The target is an HTH LytTR-type domain-containing protein from Halalkalibacterium halodurans, and the sequence used may represent a single domain. Its binding site spans the N-terminal strands, a loop and a helix, and combines hydrophobic side chains with several charged and polar groups.

Target sequence: MKIPAVDSKGNVTLIDHEDILYIVTKIEKVYIHTADEACTPVRTLKEFESLLAQYGFERLDKSNVTNIGQIKYFDRRRRVAYFDKDKKGKWVGVSRRNMQKIRDQWFY

Starting minibinder, 93 residues: QNYSYNISEENFEELLKQMEEVGKEPFNKVTYIQLSMDFEVLVRSAKNEKQAQRIYKMMKKVFPEKYIKKAKKFMKKVLKKKGISDVDYILSQ

Co-folded model of the target and the binder:
């Protein structure tokens, strides 16, 4: 499934849901994050939560909807999920009530 | 800007194809979010009357009847603001 969004140059891009790491709200704006880009979508975080749930996306705190299948590492102390093994790239926060959504294989 | 987007011909065709494919699924909240999102992006991206006509025909094909009036109002507003010709004619078909 492709998600239309506007890239940093103002052009419509089609993002495969498999390439989405997470969707976040920031100062009342919504952003779709892939590994290399942040794009402006045309729907709300709540609408994306409903749309992408069928693909394993979960809300991990009030401000994100995250592709659980893309998580590579979880820092338990900071409650931060990373999408790369070396923890140098993009990340999302996980609220205490959503910790049960984090799989045991990502703990270390 | 909320009223005009730029889209490649390839991405325009791909969104139209996606609307047709999603329209084959049972209609529900999830398919409505996808269809309405794709439809809005296509309408805001349309460059001419031919593209507008293709969007209109697809919308009539995939939306349940109860949404068509609302979708037509959206198309009329956006396409006229974009300066697309023959909008009233296209929407009357």
């Amino acid at each position: 499934m492709k998600i239309p969004a506007v890239d940093s140059k103002g052009n419509v891009t089609l993002i495969d849901h498999e390439d989405i790491l997470y969707i976040v709200t920031k100062i009342e704006k919504v952003y779709i994050h892939t590994a290399d880009e942040a794009c402006t979508p045309v729907r709300t975080l709540k609408e994306f939560e409903s749309l992408l749930a069928q693909y394993g996306f979960e809300r991990l705190d009030k401000s994100n909807v995250t592709n659980i299948g893309q998580i590579k590492y979880f820092d338990r102390r900071r409650r931060v999920a990373y999408f790369d093994k070396d923890k140098k790239g993009k990340w999302v926060g996980v609220s205490r009530r959503n910790m049960q959504k984090i799989r045991d294989q990502w703990f270390y | 800007q909320n009223y005009s987007y730029n889209i490649s011909e390839e991405n325009f065709e791909e969104l139209l194809k996606q609307m047709e494919e999603v329209g084959k699924e049972p209609f529900n909240k999830v398919t409505y979010i996808q269809l309405s999102m794709d439809f809005e992006v296509l309408v805001r991206s349309a460059k001419n009357e031919k593209q507008a006509q293709r969007i209109y025909k697809m919308m009539k094909k995939v939306f349940p009847e109860k949404y068509i009036k609302k979708a037509k109002k959206f198309m009329k507003k956006v396409l006229k603001k974009k300066g697309i010709s023959d909008v009233d004619y296209i929407l009357s078909q």

The binder meets this site with an N-terminal loop and its first two helices. Structures are computed rather than measured, and each outcome is a prediction from scoring the modeled interface.

Trial 1 makes Val41Thr in binder helix 2, where valine contacts target Pro4, Val12 and Val42. The variant scores below the starting design. Threonine keeps Pro4 and Val12 but loses Val42, and the salt bridge from binder Glu14 to target Lys2 also disappears. A hydroxyl may suit this nonpolar patch less well than a methyl, although the losses elsewhere could contribute.

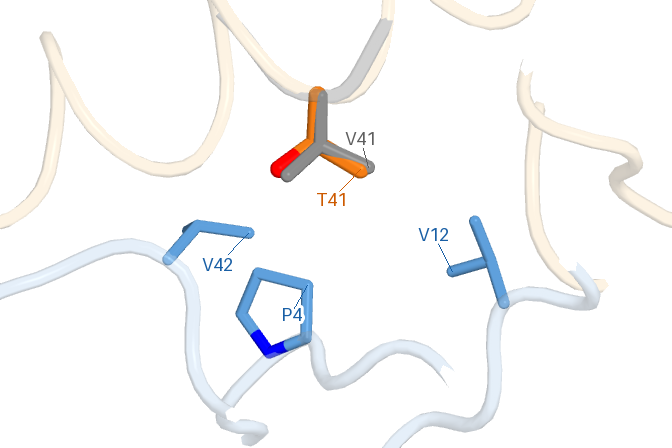
Val41Thr, with the old side chain in gray, the new one in orange, and target Pro4, Val12 and Val42 in blue. Here and below, any dashes link polar atoms that lie close in one sampled model; the text counts only contacts that most of the models share.

Trial 2, Gln34Phe, replaces a helix 2 residue lying against target Met1 and Leu51. Predicted affinity falls. Phenylalanine touches the same partners, so the contacts do not explain the decline.

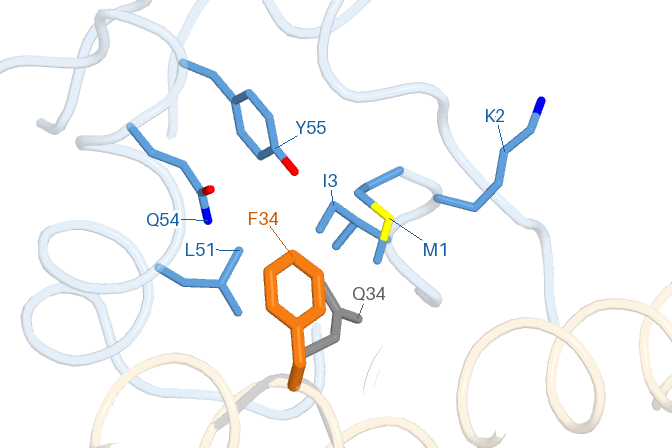
Gln34Phe among target residues including Met1, Ile3 and Leu51.

In trial 3, Met37Trp alters the helix 2 side chain that sits among target Ile3, Pro4, Val42, Arg43 and Phe48. The design scores far below the running best. Tryptophan reaches target Pro41 and hydrogen-bonds to the Pro4 backbone, but gives up Ile3 and Phe48, and binder Glu14 loses its salt bridge. The rigid ring probably cannot enter the hydrophobic recess that flexible methionine fills.

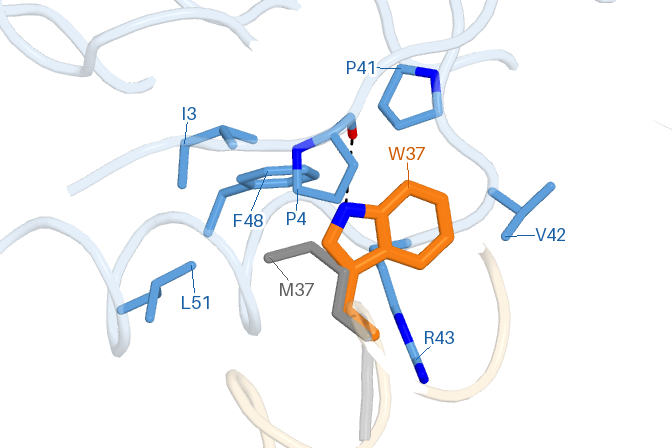
Met37Trp with target Ile3, Pro4, Pro41, Val42, Arg43, Phe48 and Leu51.

Trial 4 introduces Asp38Ile in helix 2, where aspartate only grazes target Pro4. Predicted affinity drops. Isoleucine finds no lasting partner, and target Lys2 loses both its salt bridge to binder Glu14 and its backbone hydrogen bond to binder Gln18. The acidic side chain may help keep that lysine in place indirectly.

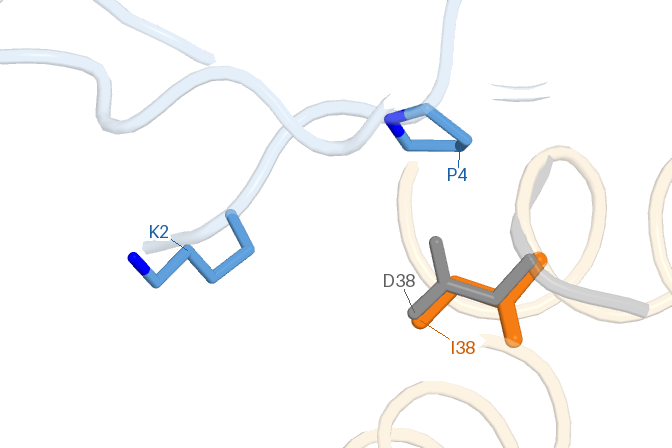
Asp38Ile near target Lys2 and Pro4.

Trial 5 tests Leu15Phe in helix 1, at a leucine resting on target Pro4 and Leu14. Predicted affinity falls sharply. Phenylalanine retains both partners and adds target Val12, so lost contacts are not the explanation. The ring may be too bulky for the available space.

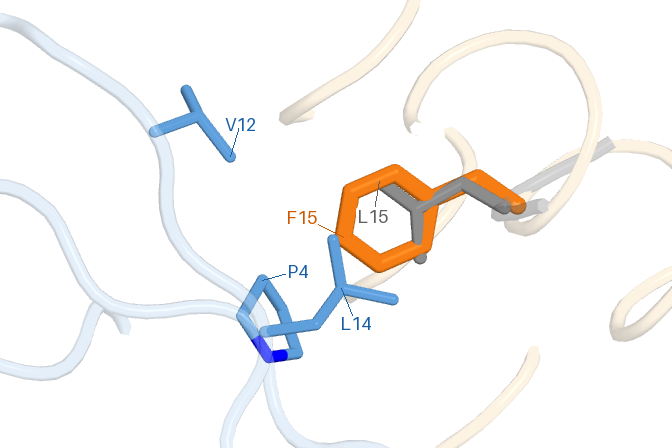
Leu15Phe with target Pro4, Val12 and Leu14.

Trial 6 makes Gln18Arg in helix 1, where glutamine lies against target Lys2 and hydrogen-bonds to its backbone. The variant scores above the starting design and becomes the running best. Arginine preserves the hydrogen bond, while contacts shift elsewhere: binder Lys29 bonds to target Ser50, binder Met37 reaches target Leu51, and binder Glu40 meets target Val42. Binder Glu14 and Gln34 part from target Lys2 and Leu51, respectively. The gain may reflect a resettling of helix 2, since arginine itself adds no contact.

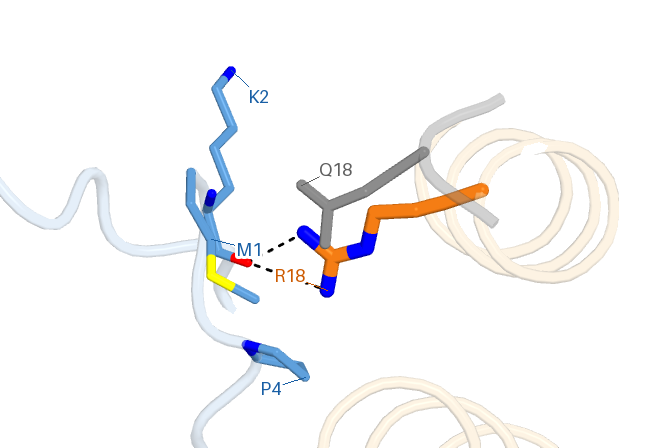
Gln18Arg beside target Met1, Lys2 and Pro4.

Trial 7, Glu40Gln, neutralizes a helix 2 residue that touches target Val42 and forms a salt bridge with Arg43. Predicted affinity is essentially unchanged, and glutamate stays. Glutamine still meets Val42 and hydrogen-bonds to Arg43, which apparently serves as well as the charge pair.

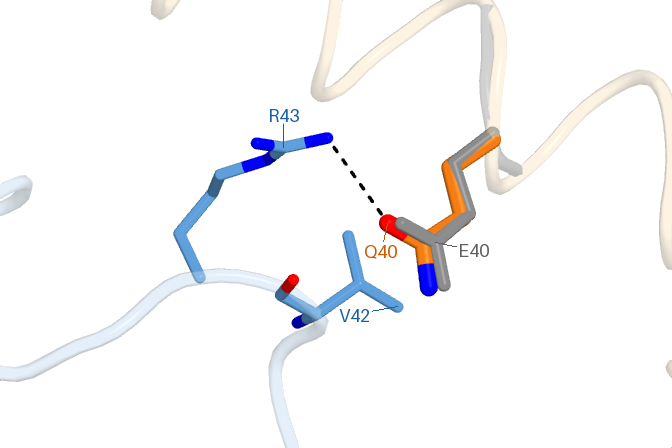
Glu40Gln with target Val42 and Arg43.

In trial 8, Lys29Leu replaces the helix 2 lysine that hydrogen-bonds to target Ser50. Predicted affinity rises, and the substitution is carried forward with Gln18Arg. Leucine only brushes Ser50, and binder Val30 loosens its contact with target Leu51, so the contacts do not account for the gain. One possibility is that an uncharged, helix-favoring residue is easier to accommodate at this edge.

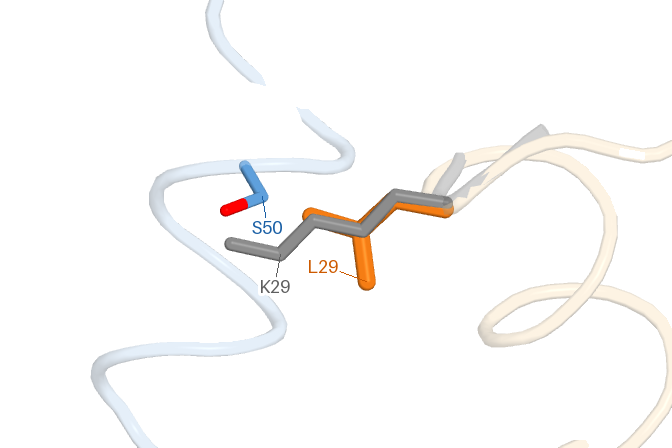
Lys29Leu next to target Ser50.

Trial 9 applies Val41Thr to the new running best, in which valine still contacts target Pro4, Val12 and Val42. The two designs score about level, and valine is retained. Threonine again loses Val42, and binder Ser36 loses its backbone hydrogen bond to target Arg43. Comparison with trial 1 suggests that the cost of threonine depends on the surrounding interface.

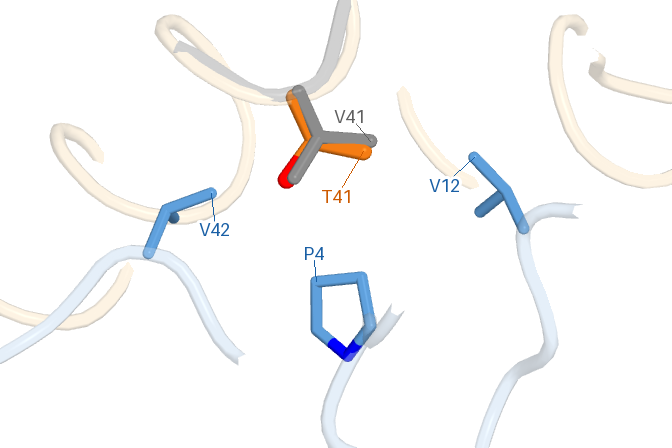
Val41Thr with target Pro4, Val12 and Val42.

Trial 10 places Asn11Ile in binder helix 1, where asparagine touches target Leu14. Predicted affinity holds steady, and the substitution is not kept. Isoleucine contacts target Val12 as well as Leu14, but binder Leu15 loses Leu14, so the changes may cancel.

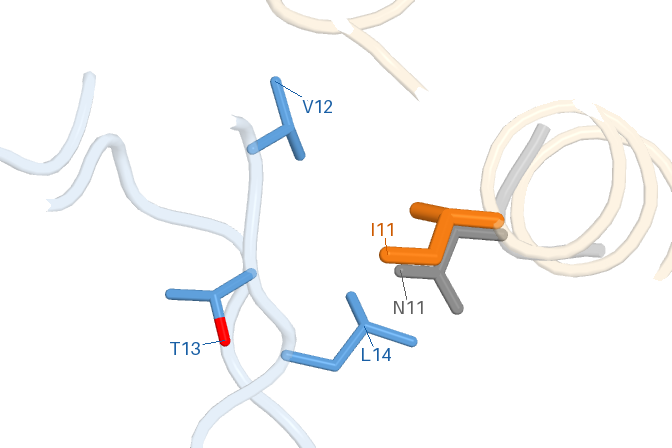
Asn11Ile alongside target Val12, Thr13 and Leu14.

Trial 11, Ser85Lys, changes a binder loop residue with no persistent target contact. The variant scores on a par with the running best, which stands. Lysine also stays clear of the target, probably too distant to matter.

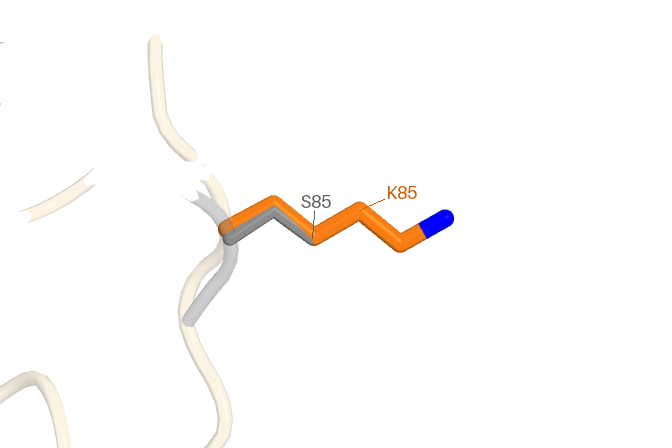
Ser85Lys, with no target residue close enough to draw.

Trial 12 makes Val30Asn in helix 2, where valine lightly touches target Ser50, Leu51 and Gln54. There is no clear change in predicted affinity, and valine remains. Asparagine hydrogen-bonds to the backbone and side chain of Ser50 and rests against Leu51, while binder Met37 loses Leu51. That loss, or the cost of taking polar groups out of water, may offset the new bonds.

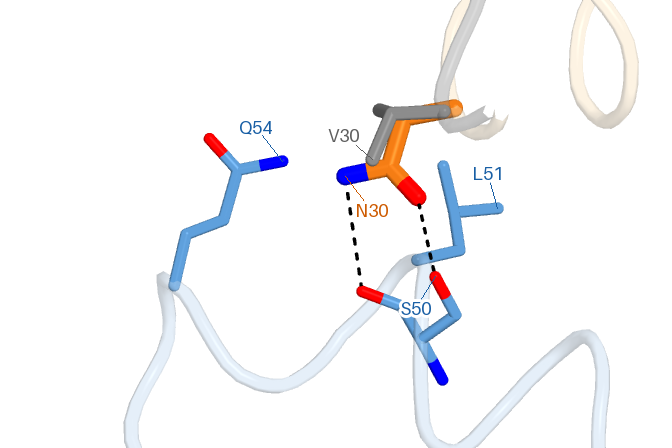
Val30Asn with target Ser50, Leu51 and Gln54.

In trial 13, Ser45Ile enlarges a helix 2 residue in marginal contact with target Val12. The design scores below the running best. Isoleucine engages Val12 no better, while binder Tyr5 loses target Val12 and Val42, and binder Asn6 loses target Asn11. The branched side chain probably crowds the binder's own N-terminal loop out of position.

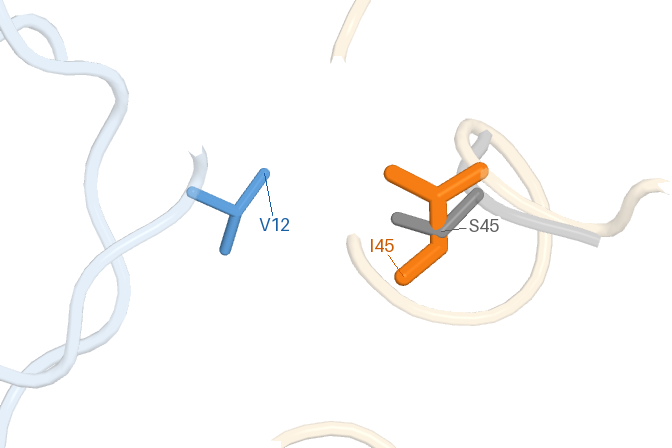
Ser45Ile near target Val12.

Trial 14, Glu14Asp, shortens a helix 1 side chain that lies against target Leu14. Predicted affinity stays about the same, and the running best is unchanged. Aspartate scarcely reaches the leucine, suggesting that this contact contributes little.

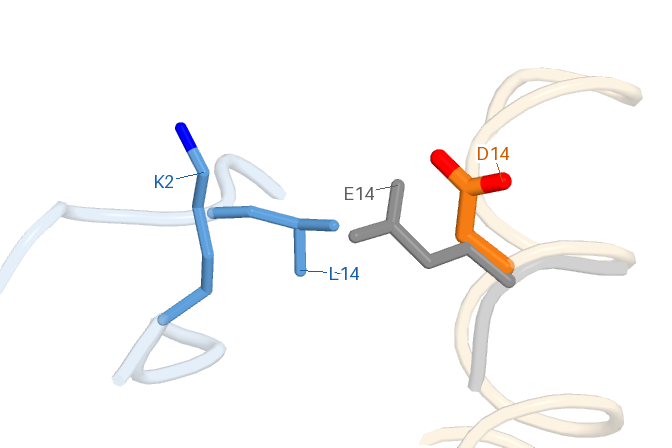
Glu14Asp with target Lys2 and Leu14.

Trial 15 repeats Glu40Gln, now with binder Leu29 present, at the glutamate that contacts target Val42 and pairs with Arg43. The variant scores level with the running best and is not adopted. Glutamine keeps Val42 and hydrogen-bonds to Arg43, although binder Ser36 loses its backbone bond to that arginine. A neutral polar partner again appears sufficient.

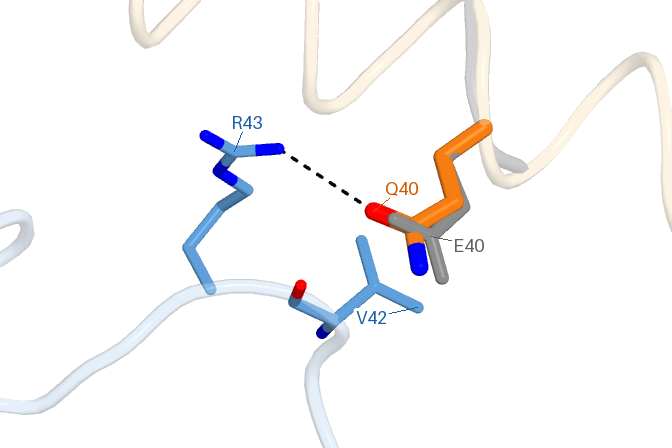
Glu40Gln beside target Val42 and Arg43.

Trial 16 makes Arg18Ala, truncating the helix 1 arginine that hydrogen-bonds to the backbone of target Lys2. Predicted affinity neither rises nor falls appreciably, and arginine stays. Alanine has no stable target contact, but binder Asn11 gains a hydrogen bond to the backbone of target Val12. The new bond may compensate, or the gain in trial 6 may owe more to removing glutamine than to adding arginine.

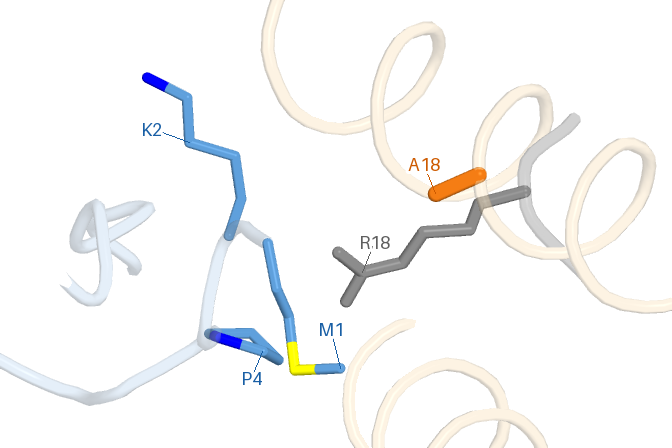
Arg18Ala near target Met1, Lys2 and Pro4.

The best design overall is Gln18Arg + Lys29Leu. It scores far above the starting design, and its interface is predicted with confidence.

Final sequence: QNYSYNISEENFEELLKRMEEVGKEPFNLVTYIQLSMDFEVLVRSAKNEKQAQRIYKMMKKVFPEKYIKKAKKFMKKVLKKKGISDVDYILSQ

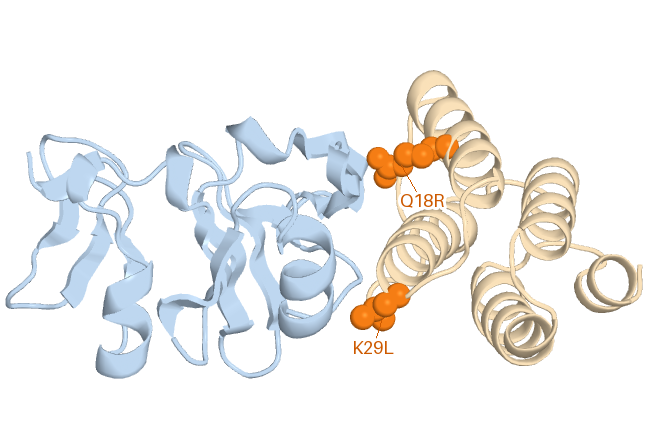
The whole final complex, with the target in pale blue, the binder in pale orange, and the Gln18Arg + Lys29Leu side chains as orange spheres.

For this target, the predictions favor a hydrophobic center built from moderately sized side chains. Binder Met37 reaches target Ile3, Pro4, Phe48 and Leu51, binder Leu15 covers target Pro4 and Leu14, and binder Val41 meets target Pro4, Val12 and Val42. Binder Tyr5, Ile7 and Ile33 extend this surface, and binder Asn6 pairs backbone to backbone with target Gly10 and Val12, although these binder positions are untested.

Around that center, the predictions favor leucine over lysine at binder position 29 and arginine over glutamine at 18, where alanine does about as well as arginine. Either glutamate or glutamine at 40 serves as a partner for target Arg43. They disfavor the aromatic replacements tried at 15, 37 and, less strongly, 34, as well as isoleucine at 38 or 45, and threonine at 41 is neutral at best. Preserving the fit of the central side chains appears to do more for predicted affinity than adding contacts.